Side-chain substitutions in a minibinder against a bacterial SCP2 domain-containing protein

The target was a bacterial SCP2 domain-containing protein.

Target sequence: MAKLDVFSEAWCRAWEDKVKASKDFAVYNKGWQGDIGCVMLKDPAANVAEDQYLYLDFEDGVVNGIRMVDKETAENSKFVISGPYVRWKQVANRELDAVKGMMQGKLKLKGNLPYVVKYLKGVQESIRCLTEVDSKFPDD

Starting minibinder sequence: MSEDDRAYKMFLLSSELYAEHFSAEEIAAMNREQFVERMVSLAEEKVGDQLSPDDFESFRRMAAAFFGLVKYGGTMEEVGDEYRQ

Predicted starting complex, target first:
């Protein structure tokens, strides 16, 4: 079947559905409070002309939503993960582990880091769920 | 196993043990040496049969760096930098 365009509403719904279906996510994210903004910095050479912003609304093991948002919404989230588009593509393709990437400075996490670390398995599982979405990247 | 891979593994073990066994109140009341000794004891109990002596040395370094993160804040990049020292 046709791949889902990355940064589309259909893509966000598919990712959201995968995370909602994950029993591991529900367990690992139990107790989590706070929204997550994702900042994917533009890369014109990869056909990403403008920065892209995602919003992950997780609460106590429940996925309330995954959607494309504006800059203000993403950057004013309780936690913000940012980095160049190419790094996000590497994560989605299982070429870069997001946590390892943060330790190497390839992705940045802003917010109460001690809090995030307590739920790190949940963050990792939500990203693993993304790898189950049949994604069409802008530079494919 | 690369040093980056080992650091990553030790970070994940640290985060798991931290999440399971520590409260903010306990962290506020302890120093780095106390944290590291408790983390090593927890690691030995949970996965000691899976870790070599070299793995335990790496874990000690990571637990020390990890304490800075959970007590004072910072970035994951800073944890990696401190671990490599």
């Amino acid at each position: 079947m046709a791949k889902l365009d990355v940064f589309s509403e259909a893509w966000c719904r598919a990712w959201e559905d995968k995370v909602k279906a994950s029993k591991d996510f529900a367990v690992y994210n139990k107790g989590w409070q706070g929204d997550i903004g994702c900042v994917m910095l533009k890369d014109p050479a990869a056909n990403v002309a403008e920065d892209q912003y995602l919003y992950l609304d997780f609460e106590d093991g429940v996925v309330n939503g995954i959607r494309m948002v504006d800059k203000e919404t993403a950057e004013n989230s309780k936690f913000v993960i940012s980095g160049p588009y190419v790094r996000w593509k590497q994560v989605a393709n299982r070429e870069l582990d997001a946590v390892k990437g943060m330790m190497q400075g390839k992705l940045k996490l802003k917010g109460n880091l001690p809090y995030v670390v307590k739920y790190l398995k949940g963050v990792q599982e939500s990203i693993r769920c993304l790898t189950e979405v049949d994604s069409k990247f802008p530079d494919d | 196993m690369s040093e980056d891979d080992r650091a990553y593994k030790m970070f994940l073990l640290s985060s798991e043990l931290y999440a399971e066994h520590f409260s903010a109140e306990e962290i506020a009341a302890m120093n780095r040496e106390q944290f590291v000794e408790r983390m090593v004891s927890l690691a030995e109990e949970k996965v000691g049969d899976q870790l070599s002596p070299d793995d335990f040395e790496s874990f000690r370094r990571m637990a020390a760096a990890f304490f800075g993160l959970v007590k004072y804040g910072g970035t994951m990049e800073e944890v990696g930098d401190e671990y490599r020292q």

All structures and effects on binding described here are computed estimates, and none was measured.

The first trial combined Ala7Gly and Phe11Trp in helix 1 of the binder. Ala7 had grazed the target's Met103, while Phe11 lay against Val99, Met103 and Leu120. Predicted affinity decreased sharply, and the starting design remained the incumbent. The variant could not be placed reliably on the target. Tryptophan may have been too large for this hydrophobic patch, or glycine may have loosened the helix.

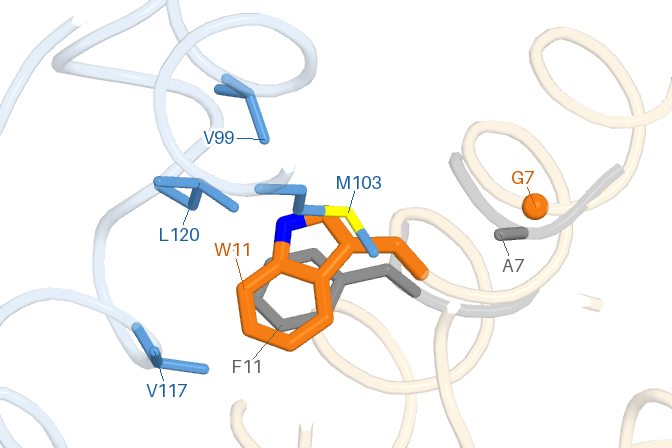
Phe11Trp and Ala7Gly, overlaid on the earlier pose near Val99, Met103, Val117 and Leu120, with old side chains gray, new ones orange and target residues blue. In every panel, a dashed line is a polar contact in that particular model; a bond that most other predictions lack is treated as absent in the text.

Phe66Tyr and Val70Leu altered helix 4, where Phe66 had rested on the target's Val117 and Val70 had brushed Pro114. The modelled interface deteriorated. The binder shifted, bringing both new residues against Pro114. Its Phe11 left Val99 for Leu113 and Val117, Ser15 met Val117, and Tyr8 lost its packing with Asp97 and its hydrogen bond to Gln124. The added bulk probably displaced helix 1 from a better position.

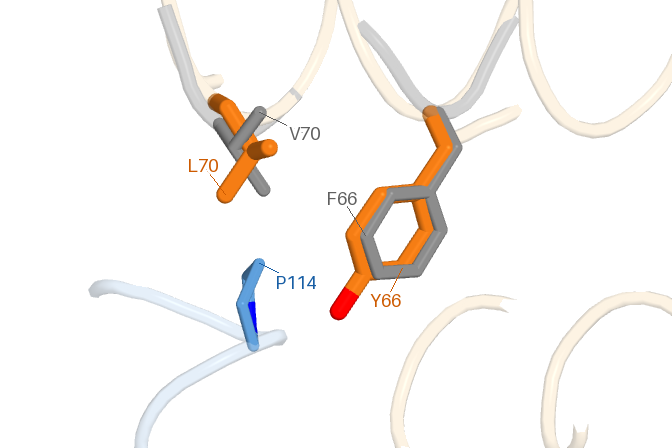
Phe66Tyr and Val70Leu beside the target's Pro114, with the old binder overlaid on the new pose.

Leu12Ala shortened a binder side chain that had lightly touched the target's Val99, Leu120 and Gln124. Computed binding went up, and the variant became the incumbent. Ala12 only skimmed Leu120, but the binder's Tyr8, Phe11 and Ser15 gained packing with Gln124, Val117 and Leu120, respectively, although Tyr8 lost its hydrogen bond to Asp97. In this background, the smaller residue may have let helix 1 settle more snugly.

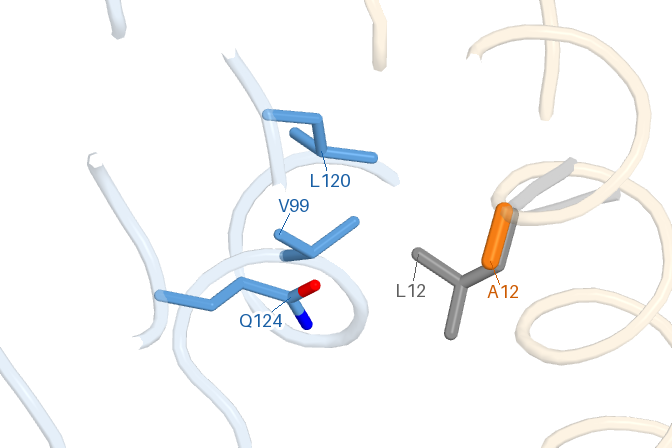
Leu12Ala with the target's Val99, Leu120 and Gln124.

Val70Pro replaced a binder residue at the fringe of the target's Pro114 and Val117. Predicted affinity fell steeply, and no dependable complex emerged. Proline cannot donate a backbone hydrogen bond and probably distorted helix 4, which carried the contacts of the binder's Phe66 and Leu69.

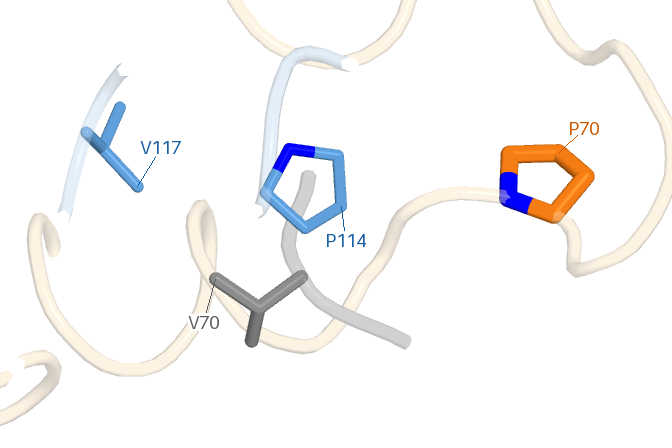
Val70Pro, overlaid on the earlier pose near the target's Pro114 and Val117.

Ala7Asn was tried alone, at the binder position that grazed the target's Met103. The modelled interface deteriorated markedly. Asn7 still grazed Met103, but packing was lost between the binder's Tyr8, Ser15 and Leu69 and the target's Gln124, Leu120 and Pro114, respectively. Asparagine, like glycine, favors helices less than alanine does, so a less stable helix 1 could account for both results at this position.

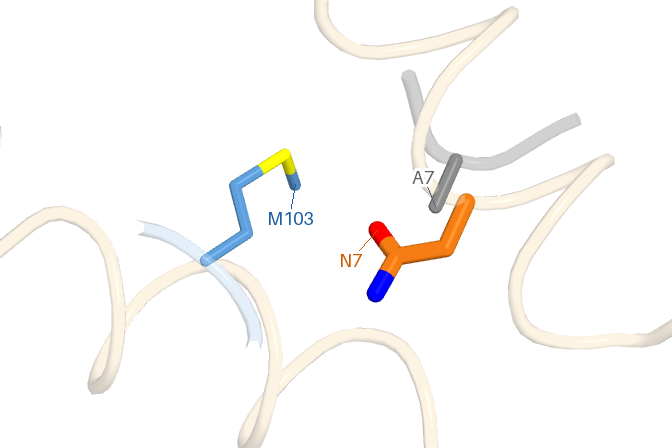
Ala7Asn beside the target's Met103.

The next trial paired Ala19Asp with Gly74Asn. The binder's Ala19 had sat against the target's Lys118, and Gly74, in a loop, had just reached Leu113. Computed binding dropped a long way, leaving the binding mode uncertain. Although aspartate might pair with lysine, it may have fitted poorly against the aliphatic part of that side chain. The loop may equally have needed glycine's flexibility.

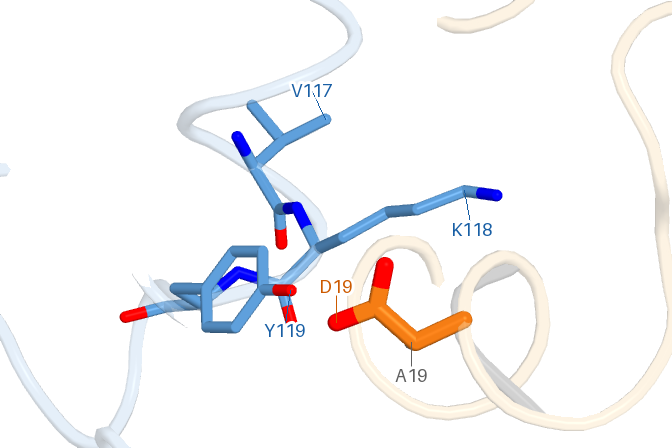
Ala19Asp, overlaid on the earlier pose near the target's Val117, Lys118 and Tyr119.

Ala12Glu and Leu69Glu introduced two acidic residues into the binder. Ala12 had been marginally in contact with the target's Leu120, and Leu69 had nestled against Leu113, Pro114 and Val117. The result was a large decrease in predicted affinity, with no trustworthy placement. Both charges would have faced nonpolar surfaces, where shedding water is costly, and either could have been responsible.

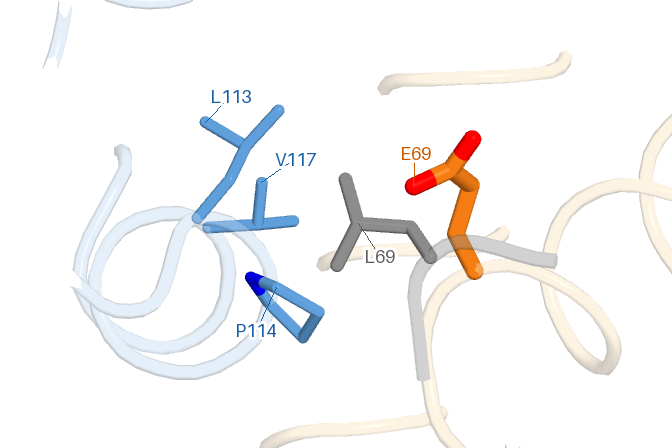
Leu69Glu with the target's Leu113, Pro114 and Val117.

Phe11Leu was combined with Glu77Tyr. The binder's Phe11 had covered the target's Val99, Met103, Val117 and Leu120. Glu77, in helix 5, had lain against Gly105, forming a salt bridge with Lys108 and a backbone-to-backbone hydrogen bond with Met102. The modelled interface deteriorated severely, and no pose was well defined. Leucine may have underfilled the hydrophobic patch, while tyrosine would have placed a rigid ring beside Gly105.

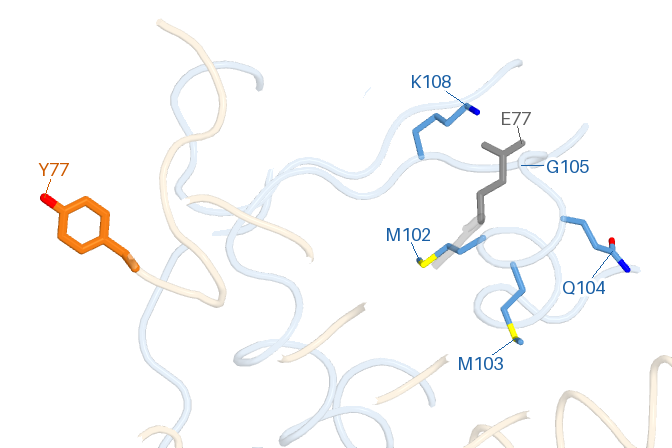
Glu77Tyr, overlaid on the earlier pose near the target's Met102, Met103, Gln104, Gly105 and Lys108.

Tyr18Trp and Val70Trp enlarged two binder residues. Tyr18 had leaned on the target's Val117 and Lys118, and Val70 had brushed Pro114 and Val117. Computed binding went down heavily, and the prediction settled on no reliable arrangement. Two indole rings converging near Val117 may have needed more room than was available.

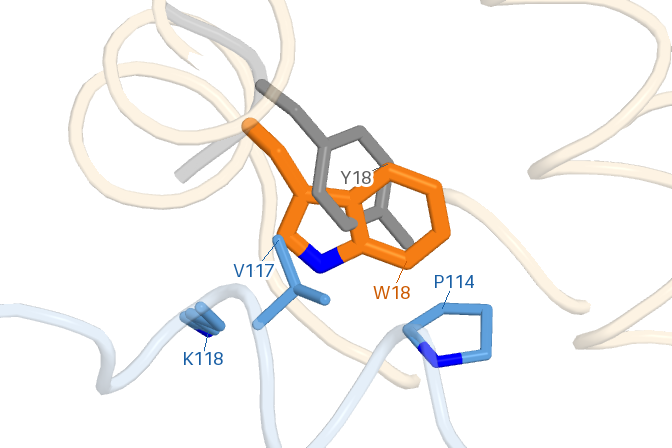
Tyr18Trp with the target's Pro114, Val117 and Lys118.

Glu77Asp and Arg84Thr both shortened side chains in helix 5 of the binder. Glu77 had engaged the target's Met102, Gly105 and Lys108, whereas Arg84 had only skimmed Met103 and Gln104. Predicted affinity decreased greatly, and the complex became poorly defined. Aspartate kept the charge but had less reach, and both new residues are poorer helix formers than those they replaced, so helix 5 itself may have suffered.

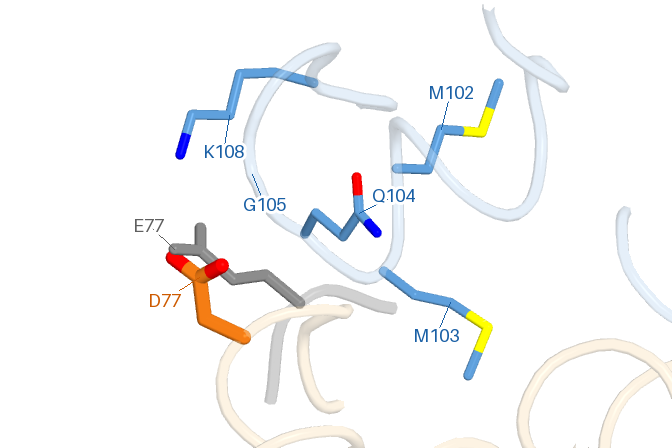
Glu77Asp, overlaid on the earlier pose near the target's Met102, Met103, Gln104, Gly105 and Lys108.

Ala12Leu restored the original binder residue where alanine had grazed the target's Leu120, and Leu69Ile altered the contact with Leu113, Pro114 and Val117. The modelled interface improved, and both substitutions were carried forward. Ile69 held Leu113 and Val117 but not Pro114, and Leu12 regained its light contacts. The binder's Tyr8 recovered its hydrogen bond to Asp97, while packing was lost between Tyr8 and Gln124, Phe11 and Val117, and Met76 and Leu113.

This new incumbent differed from the starting design only at position 69, so its advantage over that design belonged to isoleucine. The branched side chain presumably fitted Leu113 and Val117 better.

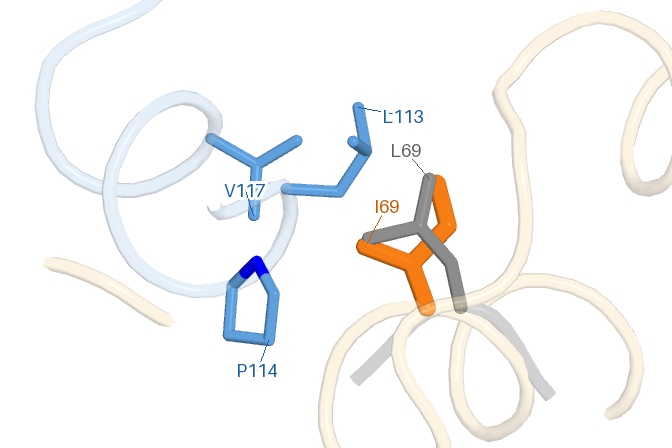
Leu69Ile with the target's Leu113, Pro114 and Val117.

Glu57Ala changed a binder residue with no persistent target contact, while Ile69Leu reversed the substitution beside the target's Leu113 and Val117. Computed binding went down. Leu69 touched the same residues and Ala57 stayed clear of the target, so the contacts offered no explanation. The result agreed with a preference for isoleucine, although Glu57Ala may have contributed.

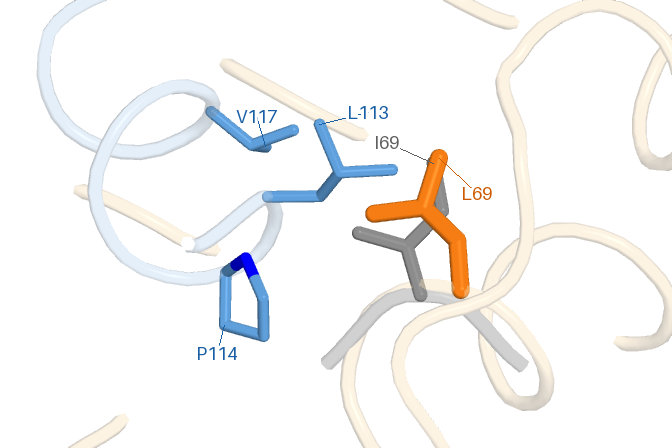
Ile69Leu with the target's Leu113, Pro114 and Val117.

Ser23Thr added a methyl group to a binder loop residue just within reach of the target's Lys118. Predicted affinity was essentially unchanged, and the incumbent was retained. Thr23 made the same glancing contact, suggesting that this peripheral site hardly distinguished the two hydroxyl-bearing residues.

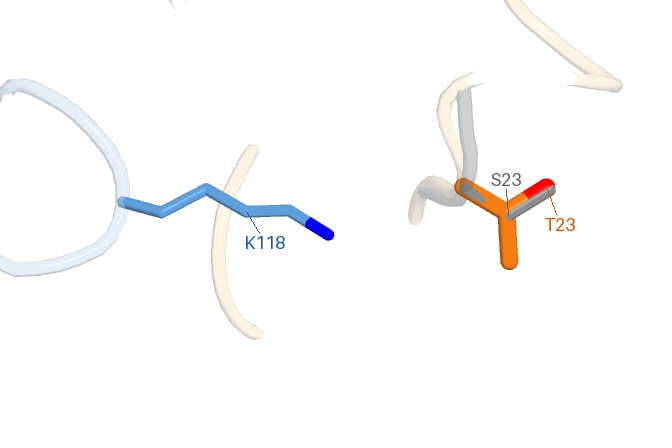
Ser23Thr beside the target's Lys118.

Ser15Gly removed a binder side chain that had rested against the target's Leu120. The modelled interface deteriorated. Gly15 no longer reached Leu120 and only brushed Val117. The substitution probably left a small gap and made the middle of helix 1 more flexible.

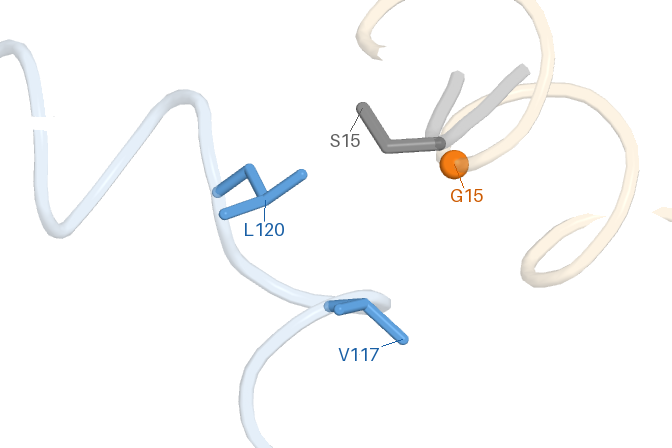
Ser15Gly with the target's Val117 and Leu120.

Ser15Ile was then tried with Glu77Tyr, changing the binder's contact with the target's Leu120 and its contacts with Met102, Gly105 and Lys108. Computed binding fell drastically, and the variant found no convincing position. Isoleucine may have overfilled the space occupied by serine. However, tyrosine at position 77 had already accompanied a large predicted loss and might have been sufficient here.

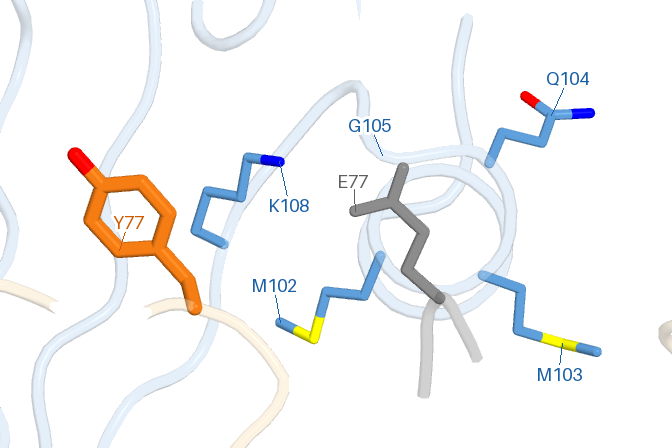
Glu77Tyr, overlaid on the earlier pose near the target's Met102, Met103, Gln104, Gly105 and Lys108.

Leu12Met and Glu77Arg followed. The binder's Leu12 had lightly touched the target's Val99, Leu120 and Gln124, and Glu77 had bridged to Lys108 alongside Met102 and Gly105. Computed binding held about level, so neither substitution was kept. Met12 pressed against Val99, while Arg77 preserved the Met102 backbone bond and Gly105 contact without the salt bridge. The binder's Tyr8 lost its hydrogen bond to Asp97, and Ser15 its packing with Leu120. A long, flexible side chain may have mattered more than charge at position 77, unless Met12 masked a loss.

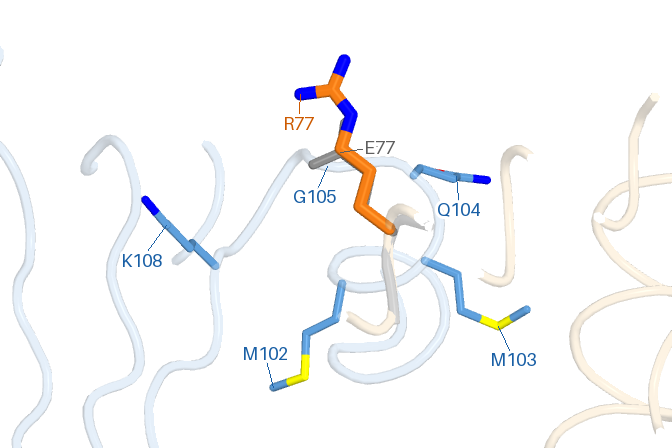
Glu77Arg with the target's Met102, Met103, Gln104, Gly105 and Lys108.

Arg6Ile was paired with Gly80Ala. The binder's Arg6 had made no lasting contact with the target, and Gly80, in helix 5, had scarcely reached Met103. Predicted affinity increased, making this variant the incumbent. Ala80 now sat against Met103 and Ile6 remained out of contact, while the binder's Glu77 lost its backbone bond to Met102. The added methyl group plausibly filled a gap and steadied the helix, but its effect was not separated from that of Ile6.

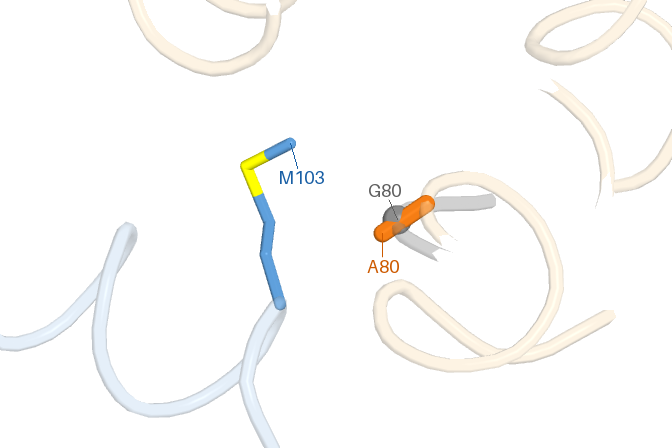
Gly80Ala beside the target's Met103.

Ile69Met and Met76Tyr changed two hydrophobic binder residues. Ile69 had lain against the target's Leu113 and Val117, and Met76 against Met102 and Met103. The modelled interface deteriorated substantially, and the binder could not be positioned with any certainty. A rigid tyrosine may have been unable to mould itself to the two methionines, and methionine at position 69 may have lacked isoleucine's fit.

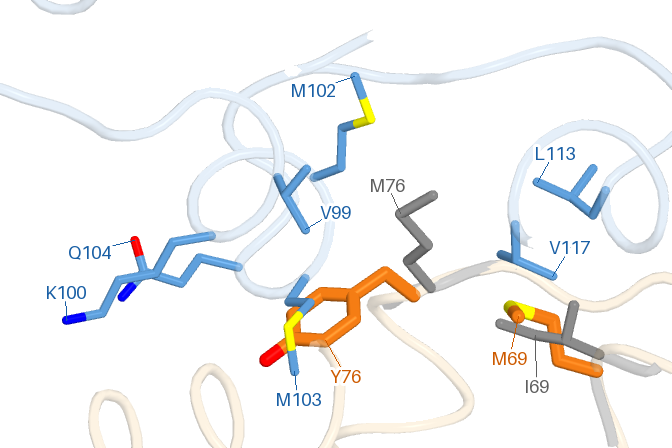
Met76Tyr and Ile69Met, overlaid on the earlier pose near the target's Val99, Lys100, Met102, Met103, Gln104, Leu113 and Val117.

Tyr8Met and Glu16Gln altered helix 1 of the binder. Tyr8 had hydrogen-bonded to the target's Asp97 and Gln124 while lying against Asp97, Val99, Lys100 and Met103, and Glu16 had packed against Lys121 in a salt bridge. Predicted affinity decreased by a wide margin. Met8 contacted Lys100, Met103 and Gln104 without those hydrogen bonds, and Gln16 merely grazed Lys121. The binder's Ile69 gained Pro114 and Met76 gained Leu113, but Ser15 lost Leu120, Phe22 its backbone hydrogen bond to Lys118, and Glu77 its bridge to Lys108. Removing two polar anchors together probably loosened the whole interface.

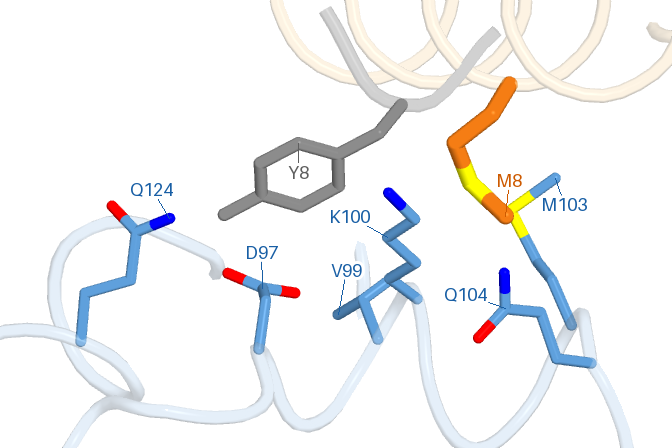
Tyr8Met with the target's Asp97, Val99, Lys100, Met103, Gln104 and Gln124.

The best design overall carried Arg6Ile, Leu69Ile and Gly80Ala. Its computed binding was far above that of the starting design, and its interface was predicted with confidence.

Final sequence: MSEDDIAYKMFLLSSELYAEHFSAEEIAAMNREQFVERMVSLAEEKVGDQLSPDDFESFRRMAAAFFGIVKYGGTMEEVADEYRQ

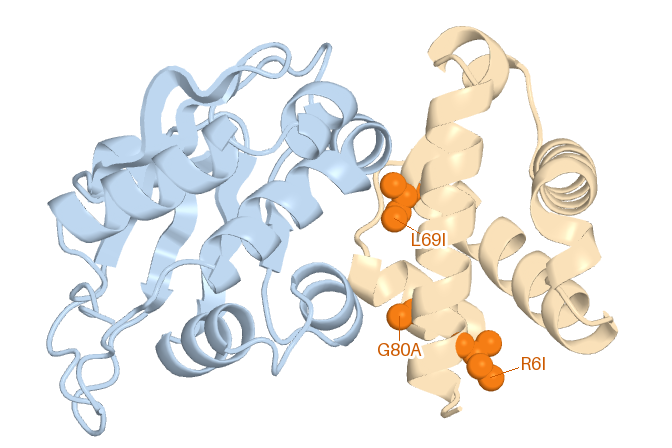
The final complex, with the target pale blue, the binder pale orange and side chains that differ from the start shown as orange spheres.

Against this target, the predictions favored closely fitted nonpolar side chains over Val99, Met102, Met103, Leu113, Val117 and Leu120. The binder supplied these through aromatic Phe11, Tyr18 and Phe66, branched Ile69, flexible Met76 and small Ala80. Alanine was preferred at binder position 7, as was serine at position 15, which in the final model touched the target's Leu120 and hydrogen-bonded to the backbone of Val117.

Around this patch, the favored design used Tyr8 to hydrogen-bond to the target's Asp97 and Gln124, and the acidic Asp5, Glu16 and Glu77 to pair with Lys100, Lys121 and Lys108, though the last pairing appeared dispensable. The binder's Ala19 and the backbone of Phe22 met the target's Lys118, and binder positions 12 and 23 allowed some variation. Bearing in mind that many substitutions were tested only in pairs, the predictions argued against bulkier rings at close contacts, charges facing the hydrophobic patch, removal of the polar anchors on helix 1, and proline, glycine or asparagine within the contacting helices.